Engineer: What is the target here?

Analyst: An integrase zinc-binding domain-containing protein from the fungus Coprinopsis marcescibilis, possibly one domain of a longer chain. The binder is a 92-residue helical miniprotein.

Engineer: Here are the two starting sequences.

Target: MISLENEDSPQGISVPEIIQGQYNKCRFFRTVVHNPHQYKNFDLENDLLYMKLEDGRRVLAIPECKFNGRNIREIIIGEAHSLLAHLGTRKTLDYLTDHVWWKKIGQ

Starting binder: SSALKEFVKYLRNFLSDFSPSLGEIIMFLINIILQYKVAGSISKKDVQRLMKEFVRSVGKRRGISDADVEKKLKEVDDNADEIYEMVKKFLQ

Predicted starting complex, target first:
Amino acid sequence: MISLENEDSPQGISVPEIIQGQYNKCRFFRTVVHNPHQYKNFDLENDLLYMKLEDGRRVLAIPECKFNGRNIREIIIGEAHSLLAHLGTRKTLDYLTDHVWWKKIGQ
Amino acid sequence: SSALKEFVKYLRNFLSDFSPSLGEIIMFLINIILQYKVAGSISKKDVQRLMKEFVRSVGKRRGISDADVEKKLKEVDDNADEIYEMVKKFLQ
Repeated sequence: MISLENEDSPQGISVPEIIQGQYNKCRFFRTVVHNPHQYKNFDLENDLLYMKLEDGRRVLAIPECKFNGRNIREIIIGEAHSLLAHLGTRKTLDYLTDHVWWKKIGQ
Repeated sequence: SSALKEFVKYLRNFLSDFSPSLGEIIMFLINIILQYKVAGSISKKDVQRLMKEFVRSVGKRRGISDADVEKKLKEVDDNADEIYEMVKKFLQ
């Protein structure tokens, strides 16, 4: 249900806002954040971790964290899959990996 | 399905000079869905905020000038009613 009375909502909700500052909850990303000189293919910007691709693009690293009792990675995959299926496309991972990353994302 | 395809076409046209990929559009749509499902509602201001984040993100990746990005952000505001109607149809 969409309500116009909520036009002044004080809280923004998006993937970056949900995961911002959540990297310490994931062993690998905690290591990356604490050892920036050993992980030069990562940049930390405004408490968001980005992995640099060889072509100069950056992808947002998604930590393993829960949002409303669900794994955020599962939410991203599930919503992306649903949208792509409705658009007649079967390669969810190919489209996702242009924008997000985590260890073993393809598994 | 028709509303989703219509919104994707709208976004590609609105941002034709930025050439957003389908993946970028999908990430934007996920953020719309998250705002709606988590807050229980989505306002025109929410849509404008998310759309502007989308424009800035695509512009940065494409090396679009700050001036052209700002011009598009003003177009988001100028077309906010239309964008919001598209979002409402998408979320039905």

Engineer: Where does the binder sit?

Analyst: Binder helix 2 lies along a greasy target patch around Leu83 and Leu84, bordered by Glu79, His99 and the loop at Ile13. Binder helix 3 faces charged and polar ground: Glu17, Glu45, Arg58. Keep in mind that the structures and the binding outcomes alike are computed; no bench measurement supports them.

Engineer: The first candidate carries Lys45→Arg and Arg49→Ala, both on helix 3. What do they do to the strength of the complex?

Analyst: They weaken it, by prediction, so the baseline stays. Lys45 packs against the target's Glu7, and Arg49 pairs with Glu17 and touches Gly12. Neither replacement keeps a steady contact. Losing the charge pair with Glu17 is a likely reason, though the mutations are not separated.

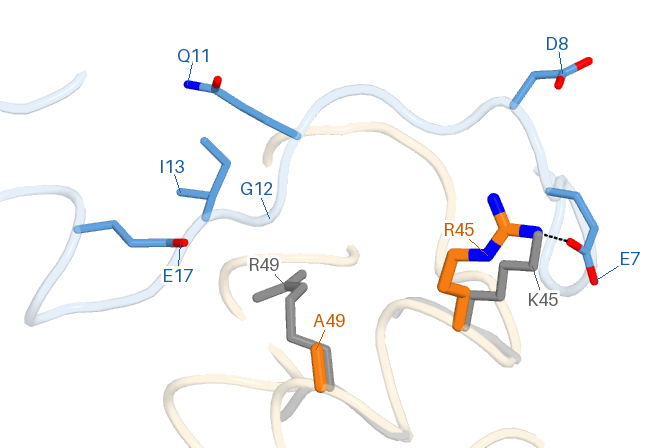
Lys45→Arg and Arg49→Ala near target Glu7, Gly12 and Glu17, with the old side chains gray, the new ones orange and the target's residues blue. The close-ups each come from a single predicted structure, whose polar contacts are dashed; the discussion ignores those that don't recur across predictions.

Engineer: Next, Val8→Ile on helix 1 with Leu50→Phe on helix 3. A gain or a loss for binding to the target?

Analyst: Neither one, according to the predictions; the baseline is unchanged. Ile8 packs on the target's Leu87 just as Val8 does, and Phe50 rests on Ser14, where Leu50 makes only marginal contact. These swaps keep greasy side chains greasy, which probably explains the flat result.

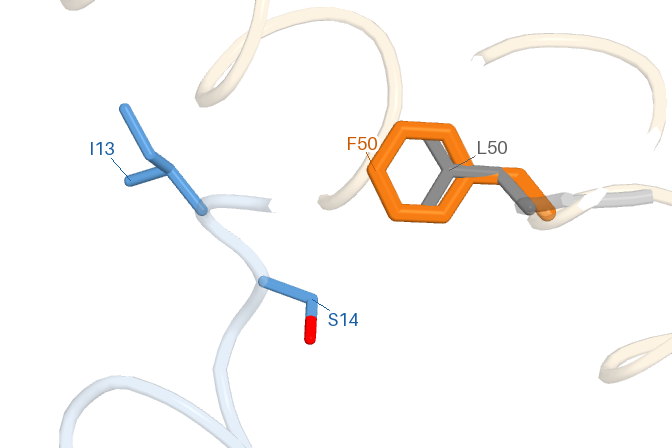
Leu50→Phe beside target Ile13 and Ser14.

Engineer: Now Ile26→Trp and Met27→Ser, in the middle of helix 2. Would this variant hurt the binder's grip on the target?

Analyst: Yes, it is predicted to weaken binding by a large margin, and the baseline holds. Ile26 sits against the target's Ala80, Leu83 and Leu84, while Met27 covers His99 and Val100. The new side chains are not placed reliably, so their contacts cannot be read. Tryptophan's bulk and serine's polarity may both suit this greasy patch poorly.

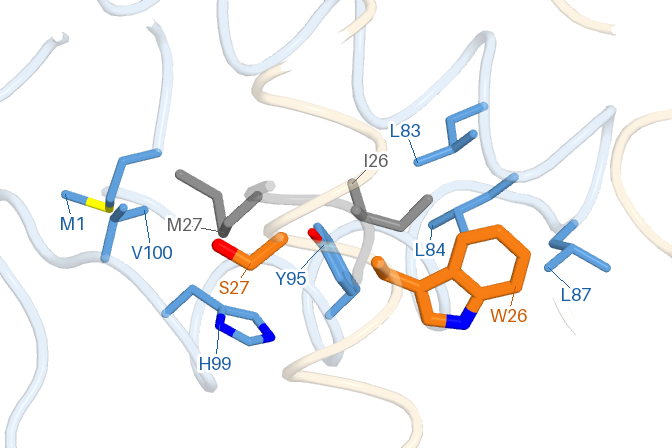
Ile26→Trp and Met27→Ser near target Leu83, Leu84, His99 and Val100.

Engineer: What verdict would you give Lys45→Gln on helix 3 with Lys88→Glu on helix 4?

Analyst: Neutral; predicted binding is flat, and the baseline stays. Gln45 gives up the contact with the target's Glu7, and position 88 touches nothing steadily before or after. The Glu7 contact therefore seems to matter little.

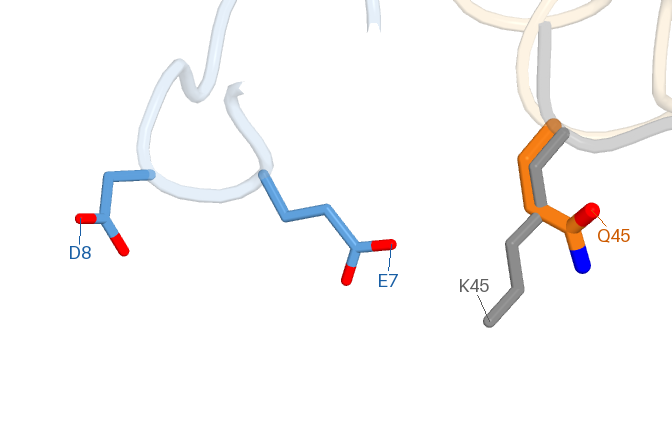
Lys45→Gln near target Glu7 and Asp8.

Engineer: What do Gln35→Met and Tyr36→Phe, neighbours on helix 2, do to the strength of the complex?

Analyst: They weaken it, the model suggests, so neither is kept. Gln35's side chain hydrogen-bonds to the backbone of the target's Ile13. Met35 packs on Gly12 and Ile13 but cannot replace that bond, a plausible cause of the loss. Position 36 has no steady target contact either way.

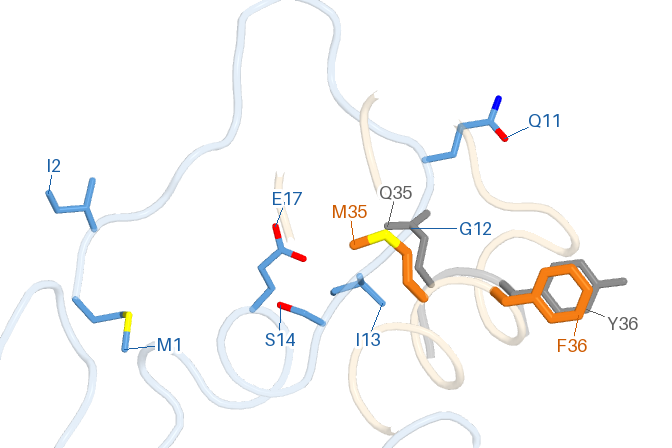
Gln35→Met and Tyr36→Phe near target Gly12 and Ile13.

Engineer: Then Ile26→Leu and Val38→Tyr, both on helix 2. A gain or a loss?

Analyst: A gain, by prediction, and both mutations enter the baseline. Leu26 still packs on the target's Leu83 and Leu84, though it lets go of Ala80. Tyr38 trades Ile13 for Asn68 while keeping Phe67. An aromatic ring beside Phe67 may help, but the two changes are not tested apart.

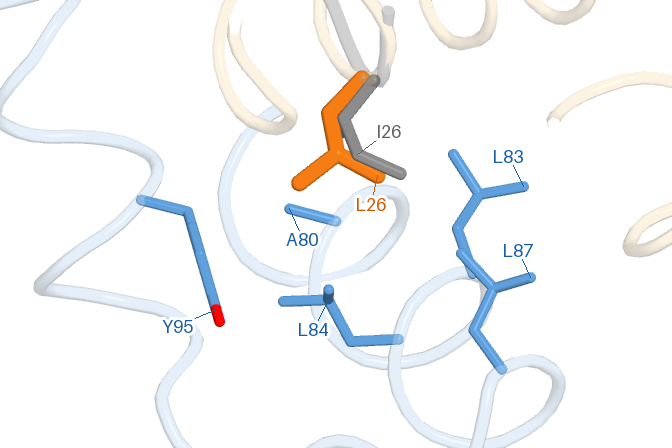
Ile26→Leu against target Ala80, Leu83 and Leu84.

Engineer: On that baseline, Gln35→Leu on helix 2 and Leu50→Ser on helix 3. Would they hurt the grip on the target?

Analyst: Yes, binding is predicted to weaken, and the baseline stands. Leu35 packs on the target's Ile13 but loses the hydrogen bond to its backbone, and Ser50 drops Leu50's marginal contacts with Ile13 and Ser14. The lost hydrogen bond is the likelier reason, since a greasy side chain cannot make one.

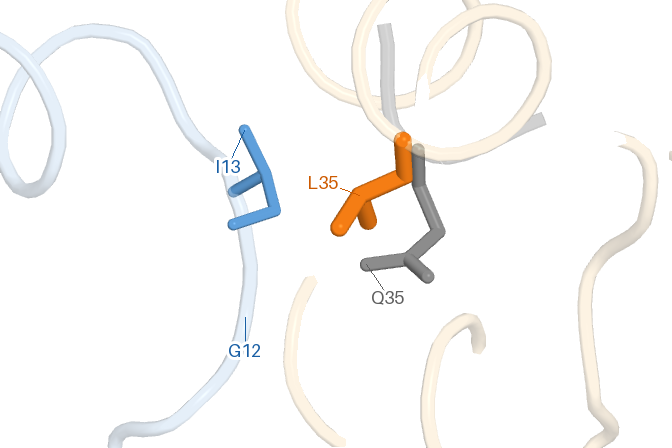
Gln35→Leu beside target Gly12 and Ile13.

Engineer: What verdict for Leu4→Gln on helix 1 with Ile33→Arg on helix 2?

Analyst: Favourable; predicted binding goes up, and both are carried forward. Leu4 packs on the target's Leu83 and Leu87, whereas Gln4's side chain hydrogen-bonds to the backbone of Leu83. Arg33 keeps Ile33's packing on Leu83 and adds a salt bridge to Glu79 and a hydrogen bond to Ser82. The new charge pairing probably contributes, though the pair is only tested together.

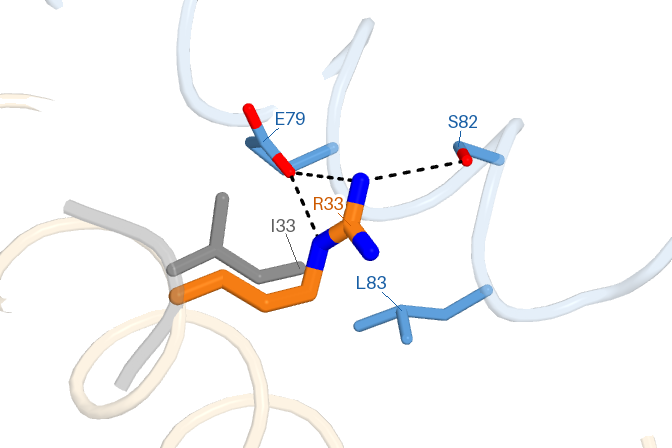
Ile33→Arg near target Glu79, Ser82 and Leu83.

Engineer: What do Gln35→Met on helix 2 and Arg49→Asn on helix 3 do to this stronger baseline?

Analyst: They weaken it greatly in the predictions, so it stays as it is. Met35 again packs on the target's Gly12 and Ile13 without the backbone hydrogen bond. Asn49 loses Gly12 and the salt bridge with Glu17, being uncharged. Nearby, the binder's Glu53 also loses Ser14 and Pro16. Both sites lose polar contacts, but their shares cannot be split.

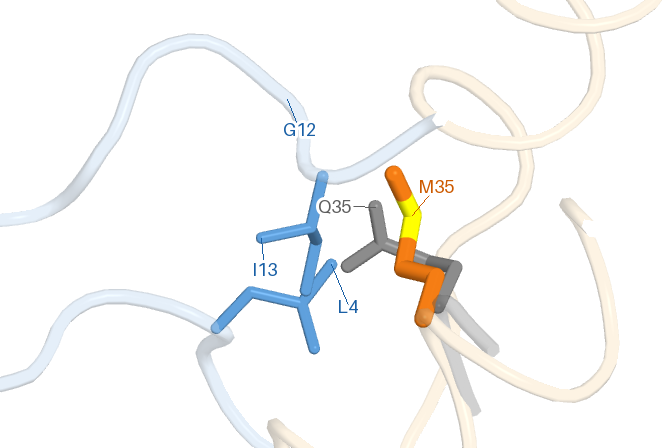
Gln35→Met near target Gly12 and Ile13.

Engineer: Gln4→Arg on helix 1 and Phe90→Asn on helix 4: a gain or a loss?

Analyst: Neither one is expected, and the baseline is kept. Arg4 retains the hydrogen bond to the backbone of the target's Leu83 and packs on that residue too. Asn90 gives up Phe90's contact with Leu83. The retained hydrogen bond may explain why binding holds.

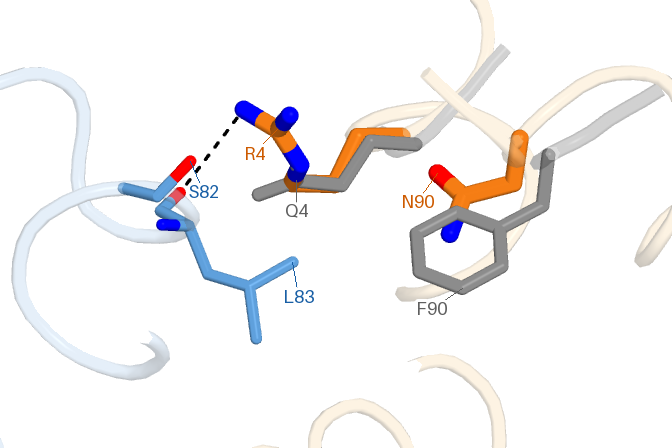
Gln4→Arg and Phe90→Asn around target Ser82 and Leu83.

Engineer: Leu22→Ile and Glu24→Ala, near the start of helix 2. Would this variant hurt the grip?

Analyst: No, it is predicted to improve it, and both changes join the baseline. Ile22 stays packed on the target's Tyr95. Glu24 only grazes Asp98 and His99, while Ala24 packs on His99 and bonds to it through its own backbone. Removing a negative charge near Asp98 may help, although the mutations arrive together.

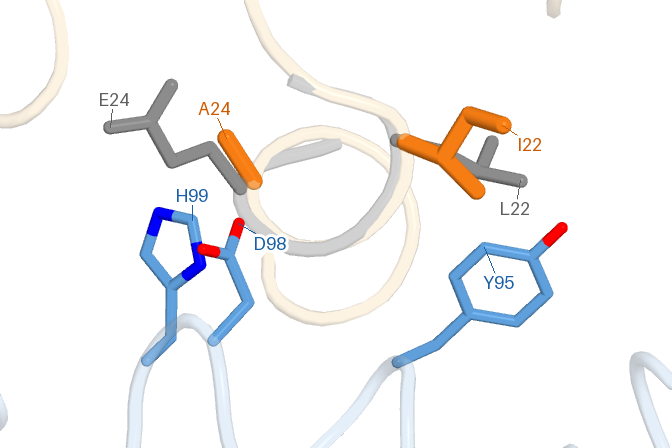
Leu22→Ile and Glu24→Ala near target Tyr95, Asp98 and His99.

Engineer: What verdict for Lys37→Arg on helix 2 with Arg61→Asn on helix 3?

Analyst: Favourable; binding rises in the predictions, and both are adopted. Arg37 keeps the salt bridge to the target's Glu79. Arg61 pairs with Asp98 but also sits close to the like-charged Arg57. Asn61 gives up that pairing, yet hydrogen-bonds to the backbone of Arg58 and Asp98 and still packs on His99. Easing the repulsion from Arg57 could be the reason.

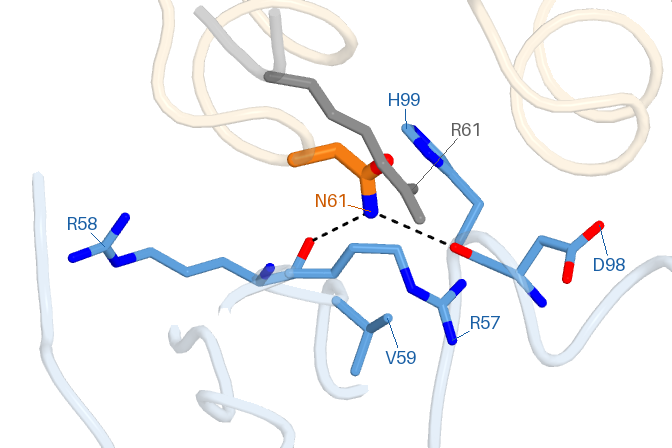
Arg61→Asn among target Arg57, Arg58, Asp98 and His99.

Engineer: With that as the baseline, what do Arg49→Leu and Asn61→Phe on helix 3 do to the complex?

Analyst: They are predicted to weaken it severely, and the baseline remains. Leu49 loses the target's Gly12 and the salt bridge with Glu17. Phe61 packs on Arg58 and His99 but has no side-chain hydrogen bonds to offer. Greasy replacements at two polar sites plausibly explain the drop, without showing which costs more.

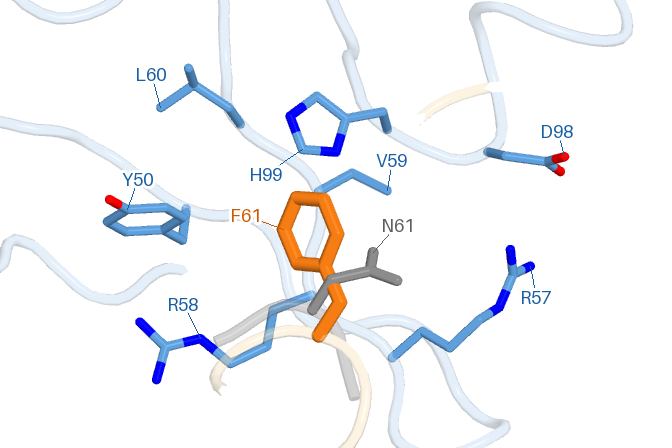
Asn61→Phe near target Arg58, Asp98 and His99.

Engineer: Arg37→Lys on helix 2 and Lys60→Arg on helix 3: a gain or a loss for binding?

Analyst: Neither one, as modelled, so nothing changes in the baseline. Lys37 keeps the salt bridge to the target's Glu79. Lys60 pairs with Asp43 and Glu45; Arg60 instead packs on and hydrogen-bonds to Tyr50. Positive charge survives at both positions, which fits the flat result.

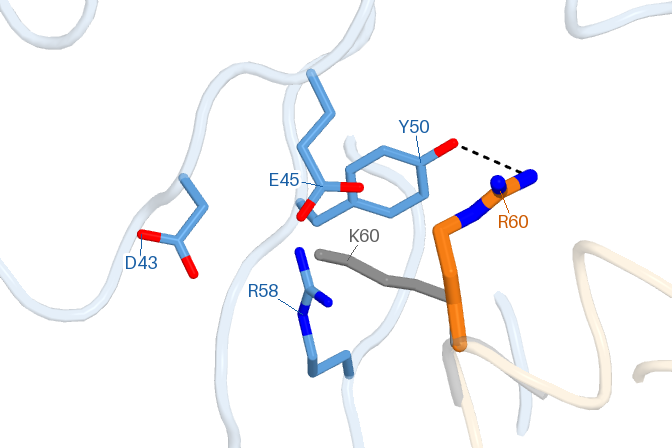
Lys60→Arg near target Asp43, Glu45, Tyr50 and Arg58.

Engineer: Would Glu53→Gln with Lys60→Arg, both on helix 3, hurt the binder's grip?

Analyst: No, predicted binding holds steady, and the baseline stays. Gln53 keeps the hydrogen bond to the target's Ser14 and the packing on Pro16, while shedding a negative charge close to Glu17. Arg60 here keeps a salt bridge with Glu45 and bonds to Tyr50. The main polar contacts persist, so little change is unsurprising.

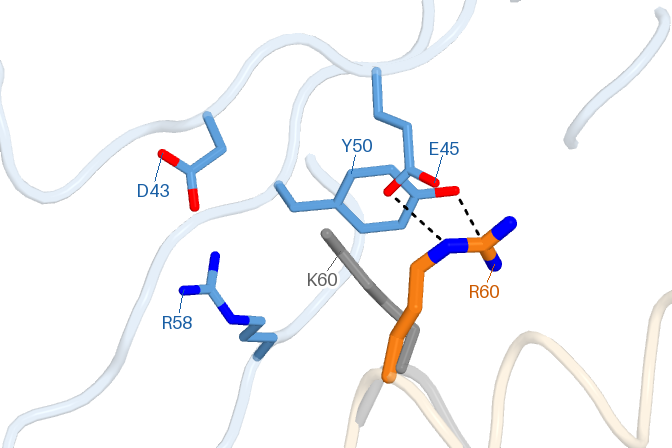
Lys60→Arg, in the candidate with Glu53→Gln, near target Asp43, Glu45 and Tyr50.

Engineer: What verdict for Gln4→Ala and Ser16→Ala, both on helix 1?

Analyst: Unfavourable; predicted binding goes down, and the baseline is retained. Ala4 loses the hydrogen bond to the backbone of the target's Leu83, having no polar side chain to make it. Position 16 has no steady target contact in either form, so position 4 is the likelier source.

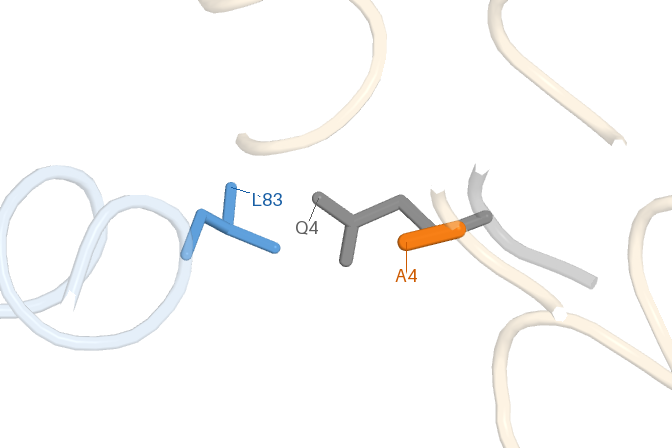
Gln4→Ala beside target Leu83.

Engineer: And Leu34→Phe on helix 2 with Gly63→Tyr in a loop: what do they do to the strength of the complex?

Analyst: They weaken it by a wide margin in the predictions, so neither is kept. Phe34 packs on several greasy target residues, including Ile13, Phe67 and Ile75, where Leu34 makes only marginal contact. Tyr63 newly packs on Gly56, Arg57 and Arg58. The few losses include Tyr38's contact with Asn68. The contacts do not explain so large a drop.

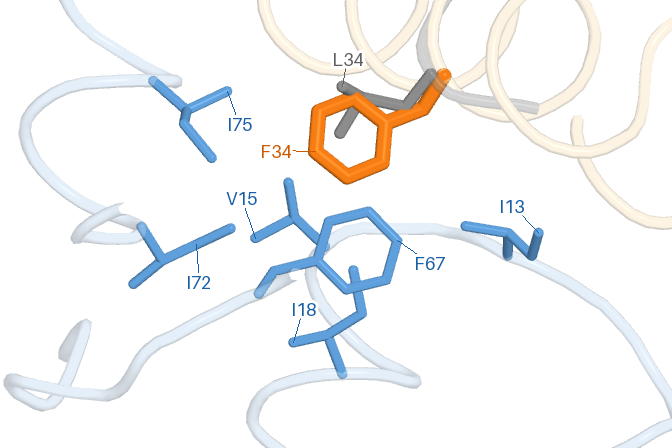
Leu34→Phe among target Ile13, Phe67, Ile72 and Ile75.

Engineer: Which design is best overall?

Analyst: The baseline set by Lys37→Arg and Arg61→Asn. It is predicted to bind far better than the starting design, and also carries Leu4→Gln, Leu22→Ile, Glu24→Ala, Ile26→Leu, Ile33→Arg and Val38→Tyr.

Final binder: SSAQKEFVKYLRNFLSDFSPSIGAILMFLINIRLQYRYAGSISKKDVQRLMKEFVRSVGKNRGISDADVEKKLKEVDDNADEIYEMVKKFLQ

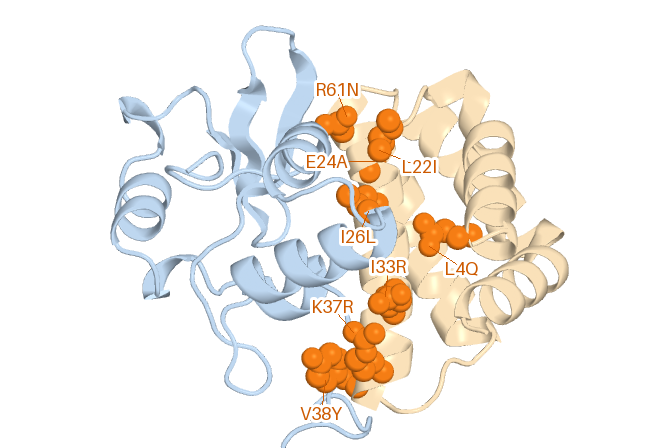
The whole final complex, with the target pale blue, the binder pale orange and the side chains that differ from the start as orange spheres.

Engineer: So what does this target want from a binder?

Analyst: The predictions favor a greasy centre on helix 2 with polar and charged side chains around it. Position 26 suits a mid-sized aliphatic residue against the target's Leu83 and Leu84, and Met27 covers His99 and Val100; Trp26 with Ser27 fares badly, though the blame is unassigned. Tyr38 is a reasonable choice beside Phe67.

Around that centre, position 35 wants a side chain that can hydrogen-bond to the backbone of Ile13: methionine and leucine both appear in weaker candidates, always with a partner mutation. Position 4 likewise favors glutamine or arginine over alanine. Positive charge suits position 37 opposite Glu79 and position 60 near Glu45, with lysine and arginine about equal, and Arg33 also reaches Glu79.

Keep Arg49 facing Glu17. Alanine, asparagine and leucine there all accompany losses, though never alone. At position 61, asparagine looks better than arginine or phenylalanine, again with partners involved. Avoid trading these polar contacts for greasy bulk, and don't assume that more packing means tighter binding: Phe34 with Tyr63 adds contacts and is still predicted to do much worse.